Mutating a minibinder against a Spirosomataceae antitoxin

The target is a putative toxin-antitoxin system antitoxin component (TIGR02293 family) from Spirosomataceae: MKQPIVLTRLQNPLDLIELSRKGLSRAAVDLVAKKLSLSDREMARILNISERTFHRYTPDTQLDTSSTERLLKLMLLYQHGEEVFANLEDFKPWMRQSMRIFGDKSALDLLDTVTGFEWVDNVLSRIEFGTYS

The starting binder, 68 residues long: QISPKSRRIERIAERAERALARRIARLSALISSASSSSSSDEYTRELRDLRERIIIIEEYYEFMRRRA

This is the structural model for those sequences.
Amino acid sequence: MKQPIVLTRLQNPLDLIELSRKGLSRAAVDLVAKKLSLSDREMARILNISERTFHRYTPDTQLDTSSTERLLKLMLLYQHGEEVFANLEDFKPWMRQSMRIFGDKSALDLLDTVTGFEWVDNVLSRIEFGTYS
Amino acid sequence: QISPKSRRIERIAERAERALARRIARLSALISSASSSSSSDEYTRELRDLRERIIIIEEYYEFMRRRA
Repeated sequence: MKQPIVLTRLQNPLDLIELSRKGLSRAAVDLVAKKLSLSDREMARILNISERTFHRYTPDTQLDTSSTERLLKLMLLYQHGEEVFANLEDFKPWMRQSMRIFGDKSALDLLDTVTGFEWVDNVLSRIEFGTYS
Repeated sequence: QISPKSRRIERIAERAERALARRIARLSALISSASSSSSSDEYTRELRDLRERIIIIEEYYEFMRRRA
């Protein structure tokens, strides 16, 4: 129910860049995966890390800048989805649903690319503002 | 079957659909009356966006209805 203070700080692009360069740990990935109900395979694909490499990380292993940025973007995307759907438990299944707007794939299927992140977030915004019309 | 939550979702969907239908009708009229290809192209892109919004809204409310 609480929004992490880290997410609040990440609304400024400079803070996102700084945290991405500092890096987050493998342990942070596991906490996010648990909260978002994502498997190791799904998380590795989203972070652009081979499954073999991902499973070799220790809890202390620091992600590189690119993988940290993807983790942070994932957290922000789910925060946006939680706001649109009013709760995370309705949003999680939506991310797994095959949808025509996603070319008969799920939103989760698209998150291995930056374009996919942007498209899913755009669809969330269209839901958010389309329901106000 | 129809819960109070489900009825609320249905009303929101109906309102959203009516609002989008009105915008599409207005835009279609503008396309029909357009005197230049530049205006027509702009309206056509806008119409594509609105049609995508309809798909998004329909899929969203169908998802929400199944879960209500």

Every structure and binding outcome here is a computed prediction, with no measurements behind it.

1. Q: In the starting binder, Y60 rests against target F85, I127 and T131, and F63 against target F85, D90, P93 and W94. I57 grazes the target, and S6 makes no lasting contact. Is binding impaired by S6E/I57K/Y60E/F63A? A: Yes, severely, the prediction says. No reliable complex emerges. Removing both aromatic rings from a largely hydrophobic surface is a plausible cause, though the mutations aren't separated. The start remains the working design.

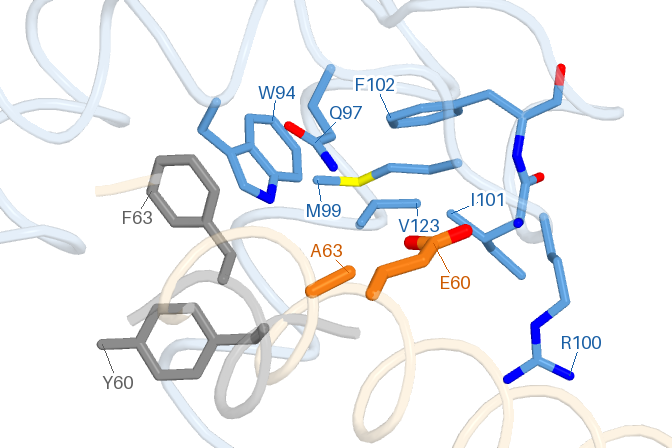
F63A and Y60E laid onto the earlier pose near target W94, M99 and V123, with old side chains gray, new ones orange and target residues blue. In every panel, a dashed line is a polar contact in that particular model; the discussion ignores those that don't recur across predictions.

2. Q: F63 nestles among target F85, P93 and W94. I hope you don't mind my asking, but does F63W reduce the binder's hold? A: Yes, the predicted hold is reduced, and the binder can't be placed with confidence. Tryptophan is aromatic too, so its larger ring system probably fits this site poorly. F63 stays.

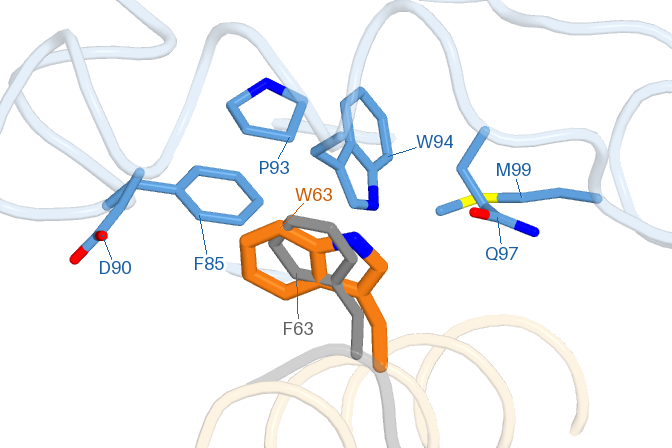
F63W with target F85, P93 and W94.

3. Q: Binder A19 brushes target S133. E59 lies along target M99 and R100, forms a salt bridge with R100 and hydrogen-bonds to the backbone of R100 and I101. F63 meets target W94 and its neighbors. Is A19G/E59D/F63T deleterious to binding? A: Yes, it is predicted to be highly deleterious, with no dependable pose, and is dropped. Aspartate may fall short of the backbone, threonine covers less surface than phenylalanine, and glycine can loosen a helix. Any of these could contribute.

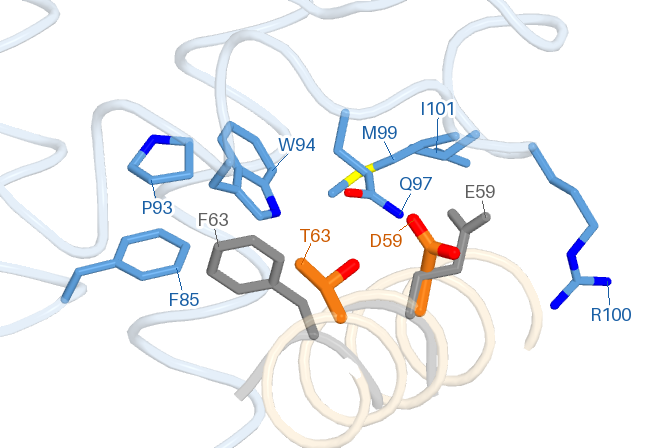
F63T and E59D laid onto the earlier pose, beside target F85, W94, R100 and I101.

4. Q: A19, in the binder's first helix, only skims target S133. Please excuse the basic question, but what does A19L do to affinity? A: It leaves predicted affinity about where it was. Leucine finds no consistent partner on the target, suggesting little to gain from bulk here. The working design keeps A19.

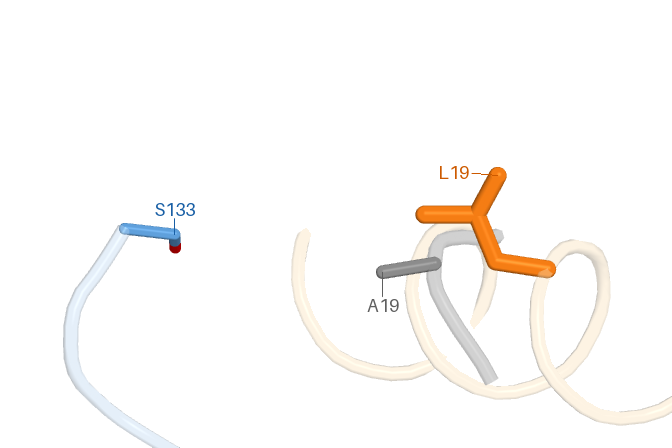
A19L with target S133.

5. Q: Binder E52 leans on target I101 and pairs with R126. F63 and M64 both touch target F85, while R66 grazes target Q97. Is E52D/F63L/M64R/R66V expected to enhance or reduce affinity? A: It is expected to reduce it sharply, and no trustworthy complex forms. Losing the ring at 63 and placing a charge beside target F85 are both suspects. None of these mutations is kept.

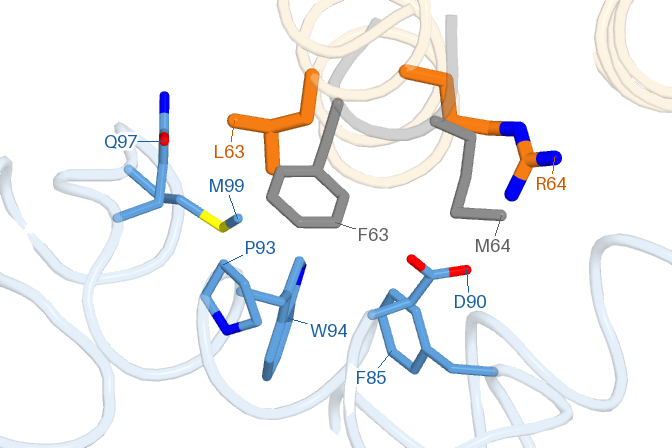
F63L and M64R laid onto the earlier pose, near target F85, P93 and W94.

6. Q: Binder R53 has no stable partner on the target, and I57 lightly touches target R126, I127 and T131. Is binding impaired by R53D/I57K? A: Not at all; predicted binding is enhanced. D53 forms a salt bridge with target R126 and both touches and hydrogen-bonds to T131, while K57 makes no lasting contact in this model. Replacing a positive charge with a negative one near a target arginine is the likely benefit, although the pair changed together. This becomes the working design.

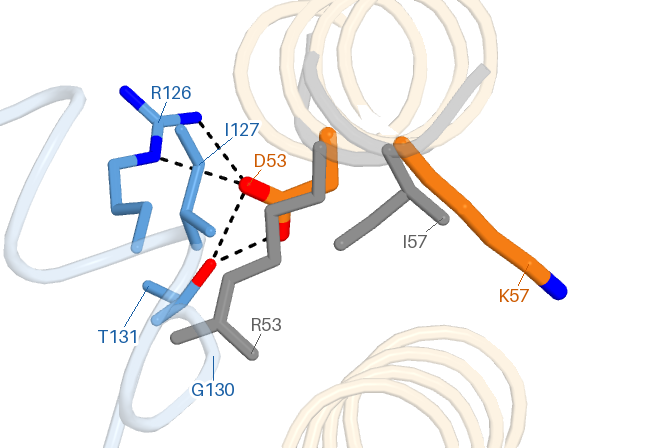
R53D and I57K with target R126, I127, G130 and T131.

7. Q: Binder R8 hydrogen-bonds to the backbone of target E83 and V84, touches V84 and A86, and pairs with E128. D49 makes a backbone hydrogen bond with target R126, E52 a salt bridge with it, and Y60 covers target F85 and I127. Might R8K/D49E/E52R/Y60I reduce the binder's hold? A: Yes, the computed hold is greatly reduced, leaving no credible pose. R52 may repel target R126, and isoleucine may not replace the tyrosine ring, but the blame can't be divided. The working design stands.

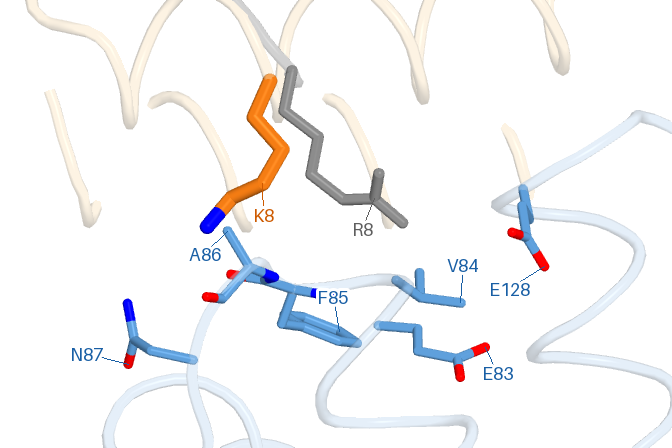
R8K laid onto the earlier pose, with target E83, V84, A86 and E128.

8. Q: Binder E52 sits against target I101 and reaches R126 with its charge. Is E52D deleterious? A: No, it is predicted to be roughly neutral. The shorter D52 still touches I101 but loses the salt bridge, and binder D53 loses its hydrogen bond to target T131. Both seem dispensable, perhaps because D53 still supplies a negative charge near R126. The working design retains E52.

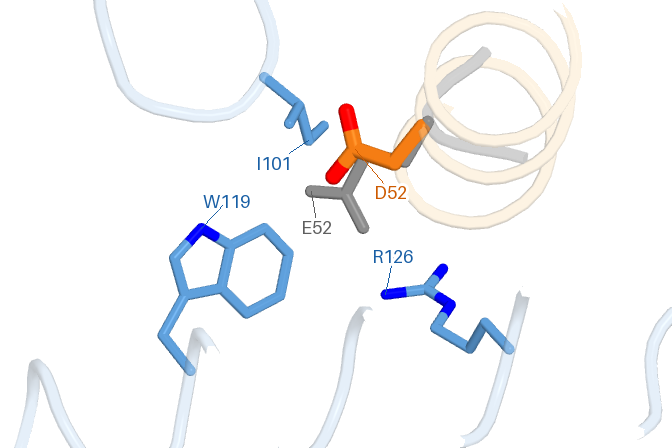
E52D with target I101, W119 and R126.

9. Q: Binder I56 is surrounded by target I101, V123, R126 and I127. Forgive the basic question, but what does I56W do to affinity? A: It cuts predicted affinity drastically, and the binder has no convincing placement. This mostly hydrophobic hollow probably lacks room for tryptophan. I56 stays.

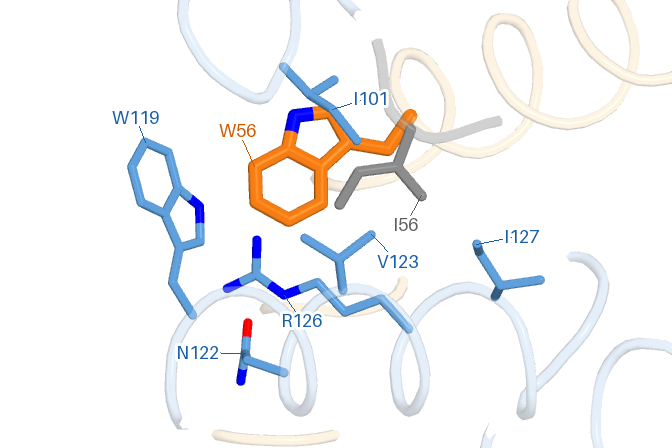
I56W with target I101, V123, R126 and I127.

10. Q: I12, in the binder's first helix, touches target V84 and I127. Is I12K expected to be affinity-enhancing or affinity-reducing? A: It is expected to be enhancing. Yet K12 has no persistent target contact, and binder D53 loses its hydrogen bond to target T131, so the contacts don't explain the gain. I12K joins the working design.

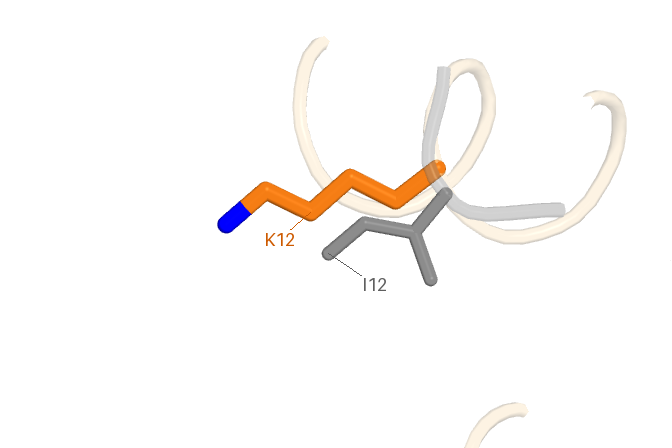
I12K with the old binder laid onto the new pose and no target residue close enough to draw.

11. Q: Binder D49 has a backbone hydrogen bond with target R126, and F63 lies against target F85, P93 and W94. Is binding impaired by D49R/F63S? A: Yes, modelled binding is impaired. R49 keeps the hydrogen bond but brings positive charge close to R126. S63 reaches only W94, and binder K57 loses a hydrogen bond it had been making to the R126 backbone. Repulsion and lost packing probably both count. Neither mutation is kept.

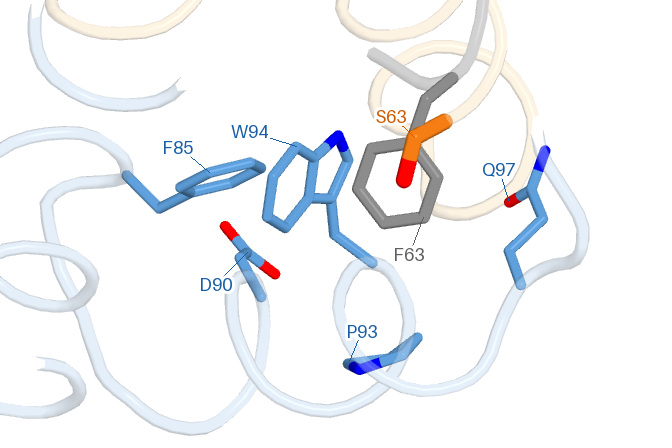
F63S with target F85, P93 and W94.

12. Q: Binder A16 grazes target T131, F63 occupies its site by target W94, and R66 hydrogen-bonds to target Q97. R67 touches target D90 and P93, with a salt bridge to D90 and a hydrogen bond to the E89 backbone. If I may ask, does A16E/F63M/R66Y/R67I reduce the hold? A: Yes, the predicted hold is far weaker, and the pose becomes unreliable. Methionine lacks a flat ring and isoleucine can't pair with D90, so several losses may add up. The working design is unchanged.

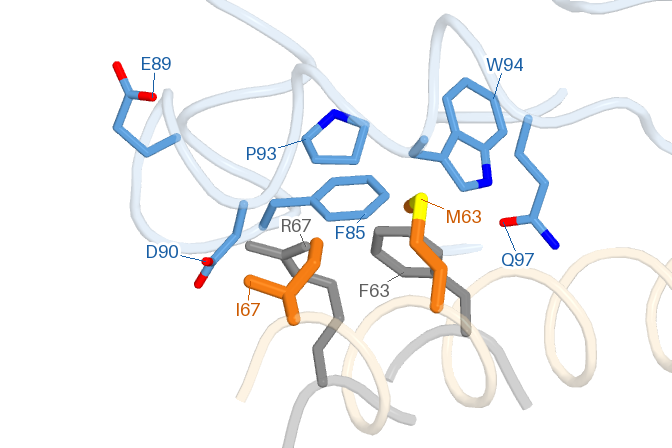
F63M and R67I with target F85, E89, D90, P93 and W94.

13. Q: Binder E58 forms a salt bridge with target R100, M64 touches target F85, and A21 and L27 have no regular target contact. Is A21R/L27T/E58Q/M64L deleterious? A: No; it is predicted to be advantageous. Q58 only brushes R100, and the other new residues don't engage the target. Binder K57 and R67 also lose their hydrogen bonds to the backbone of target R126 and E89, respectively. These losses don't account for a gain, but they suggest the old contacts at 58 and 64 are optional. All four mutations enter the working design.

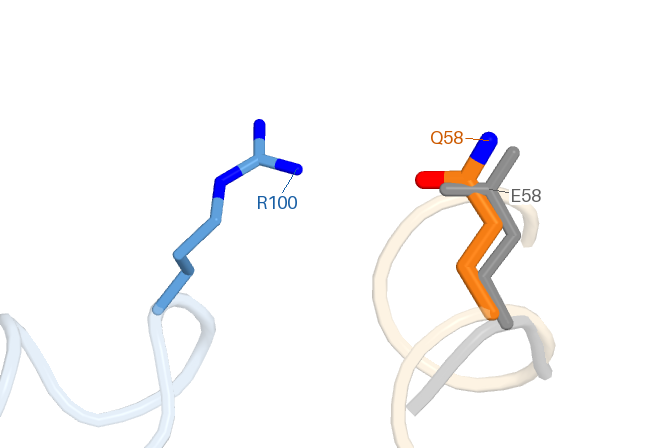
E58Q with target R100.

14. Q: Binder I55 rests on target I101, and I56 sits among target I101, V123, R126 and I127. Excuse another basic question, but what does I55F/I56V do to affinity? A: It reduces predicted affinity substantially. F55 touches R100 and I101, while V56 loses I101 and I127. Binder E59 loses its contact with target M99 and its hydrogen bond to the I101 backbone. New contacts, binder D49 pairing with R126 and F63 touching M99, don't compensate. Valine may underfill the hollow, or F55 may displace E59. Both isoleucines stay.

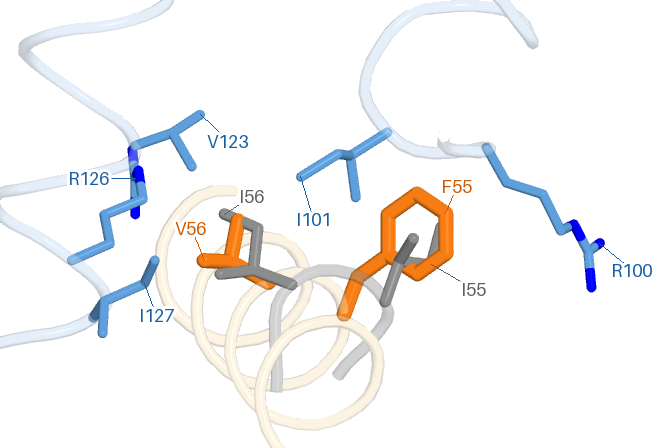
I56V and I55F with target R100, I101, V123, R126 and I127.

15. Q: Binder S6, S40 and I54 make no sustained contact with the target. Is S6R/S40R/I54L expected to enhance or reduce affinity? A: It is expected to enhance it. The replacements don't engage the target either, so the contacts offer no explanation. Arginine and leucine generally favor helices more than serine and isoleucine do, which might steady the binder. This becomes the working design.

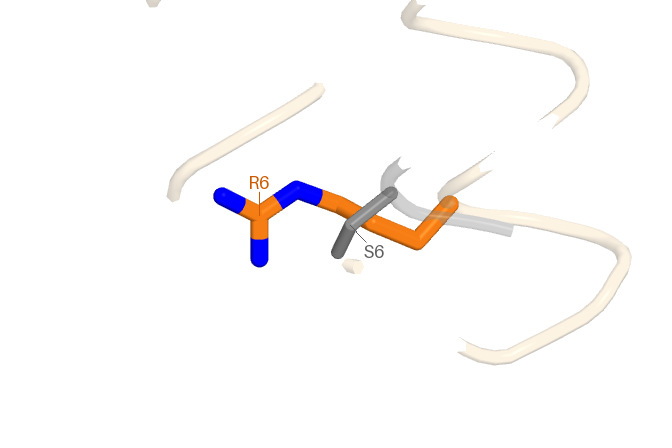
S6R, with no target residue close enough to draw.

16. Q: Binder D49 and E52 engage target R126, and E52 also touches I101. K57 now lies along target I127, G130 and T131 and hydrogen-bonds to the I127 backbone, while Y60 covers target F85 and I127. Is binding impaired by D49N/E52R/K57W/Y60F? A: Yes, heavily, according to the prediction. N49 loses contact, and R52 touches target W119 but sits near the like charge of R126. W57 meets target I127 and Y132 without the hydrogen bond, and F60 keeps tyrosine's partners. In the first helix, binder K5 gains contact with target A86, and K12 hydrogen-bonds to the backbone of target I127 and E128. Less favorable charge around R126 is a likely, though unisolated, cause. The set is dropped.

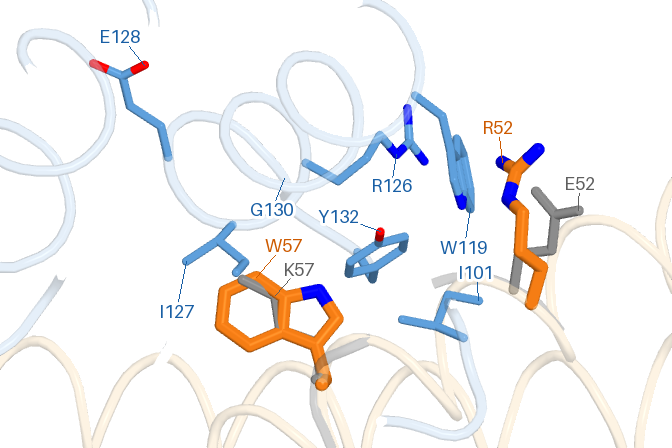
K57W and E52R with target W119, R126, I127 and Y132.

The best overall is design 15, which carries S6R/I12K/A21R/L27T/S40R/R53D/I54L/I57K/E58Q/M64L. It is predicted to bind far better than the start, with a confidently modelled interface: QISPKRRRIERKAERAERALRRRIARTSALISSASSSSSRDEYTRELRDLREDLIIKQEYYEFLRRRA

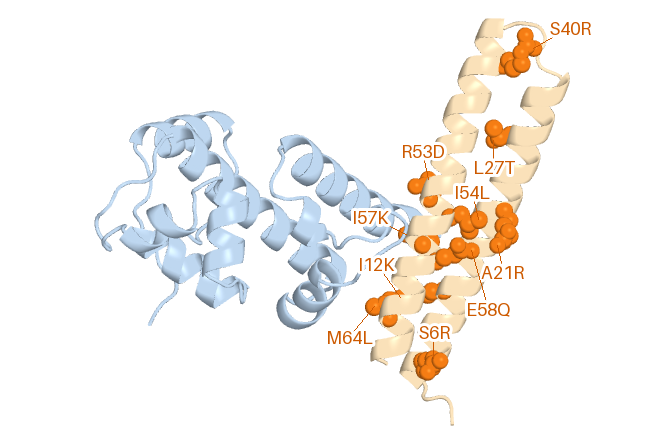
The final complex, with the target pale blue, the binder pale orange and side chains that differ from the start as orange spheres.

The predictions favor a binder whose second helix carries the interface, with closely fitted hydrophobic side chains. They favor isoleucine at 56, among target I101, V123, R126 and I127, and phenylalanine at 63, against target F85, P93 and W94. Tryptophan alone hurts at either position. Every design with a smaller residue there also fares worse, though always alongside other mutations. Binder I55, on target R100 and I101, and an aromatic ring at 60, on target F85 and I127, extend this packing, with less direct evidence.

Around that core, the predictions favor negative charge near target R126, supplied by binder D49, E52 and D53. Aspartate is tolerated at 52, but arginine at 49 or 52 appears only in poorer designs and is best avoided. The favored design also keeps E59 reaching the backbone of target R100 and I101, K57 at the backbone of target I127, and R67 paired with target D90. Some predicted gains come with no new contact at the mutated positions, so residues away from the interface deserve attention too.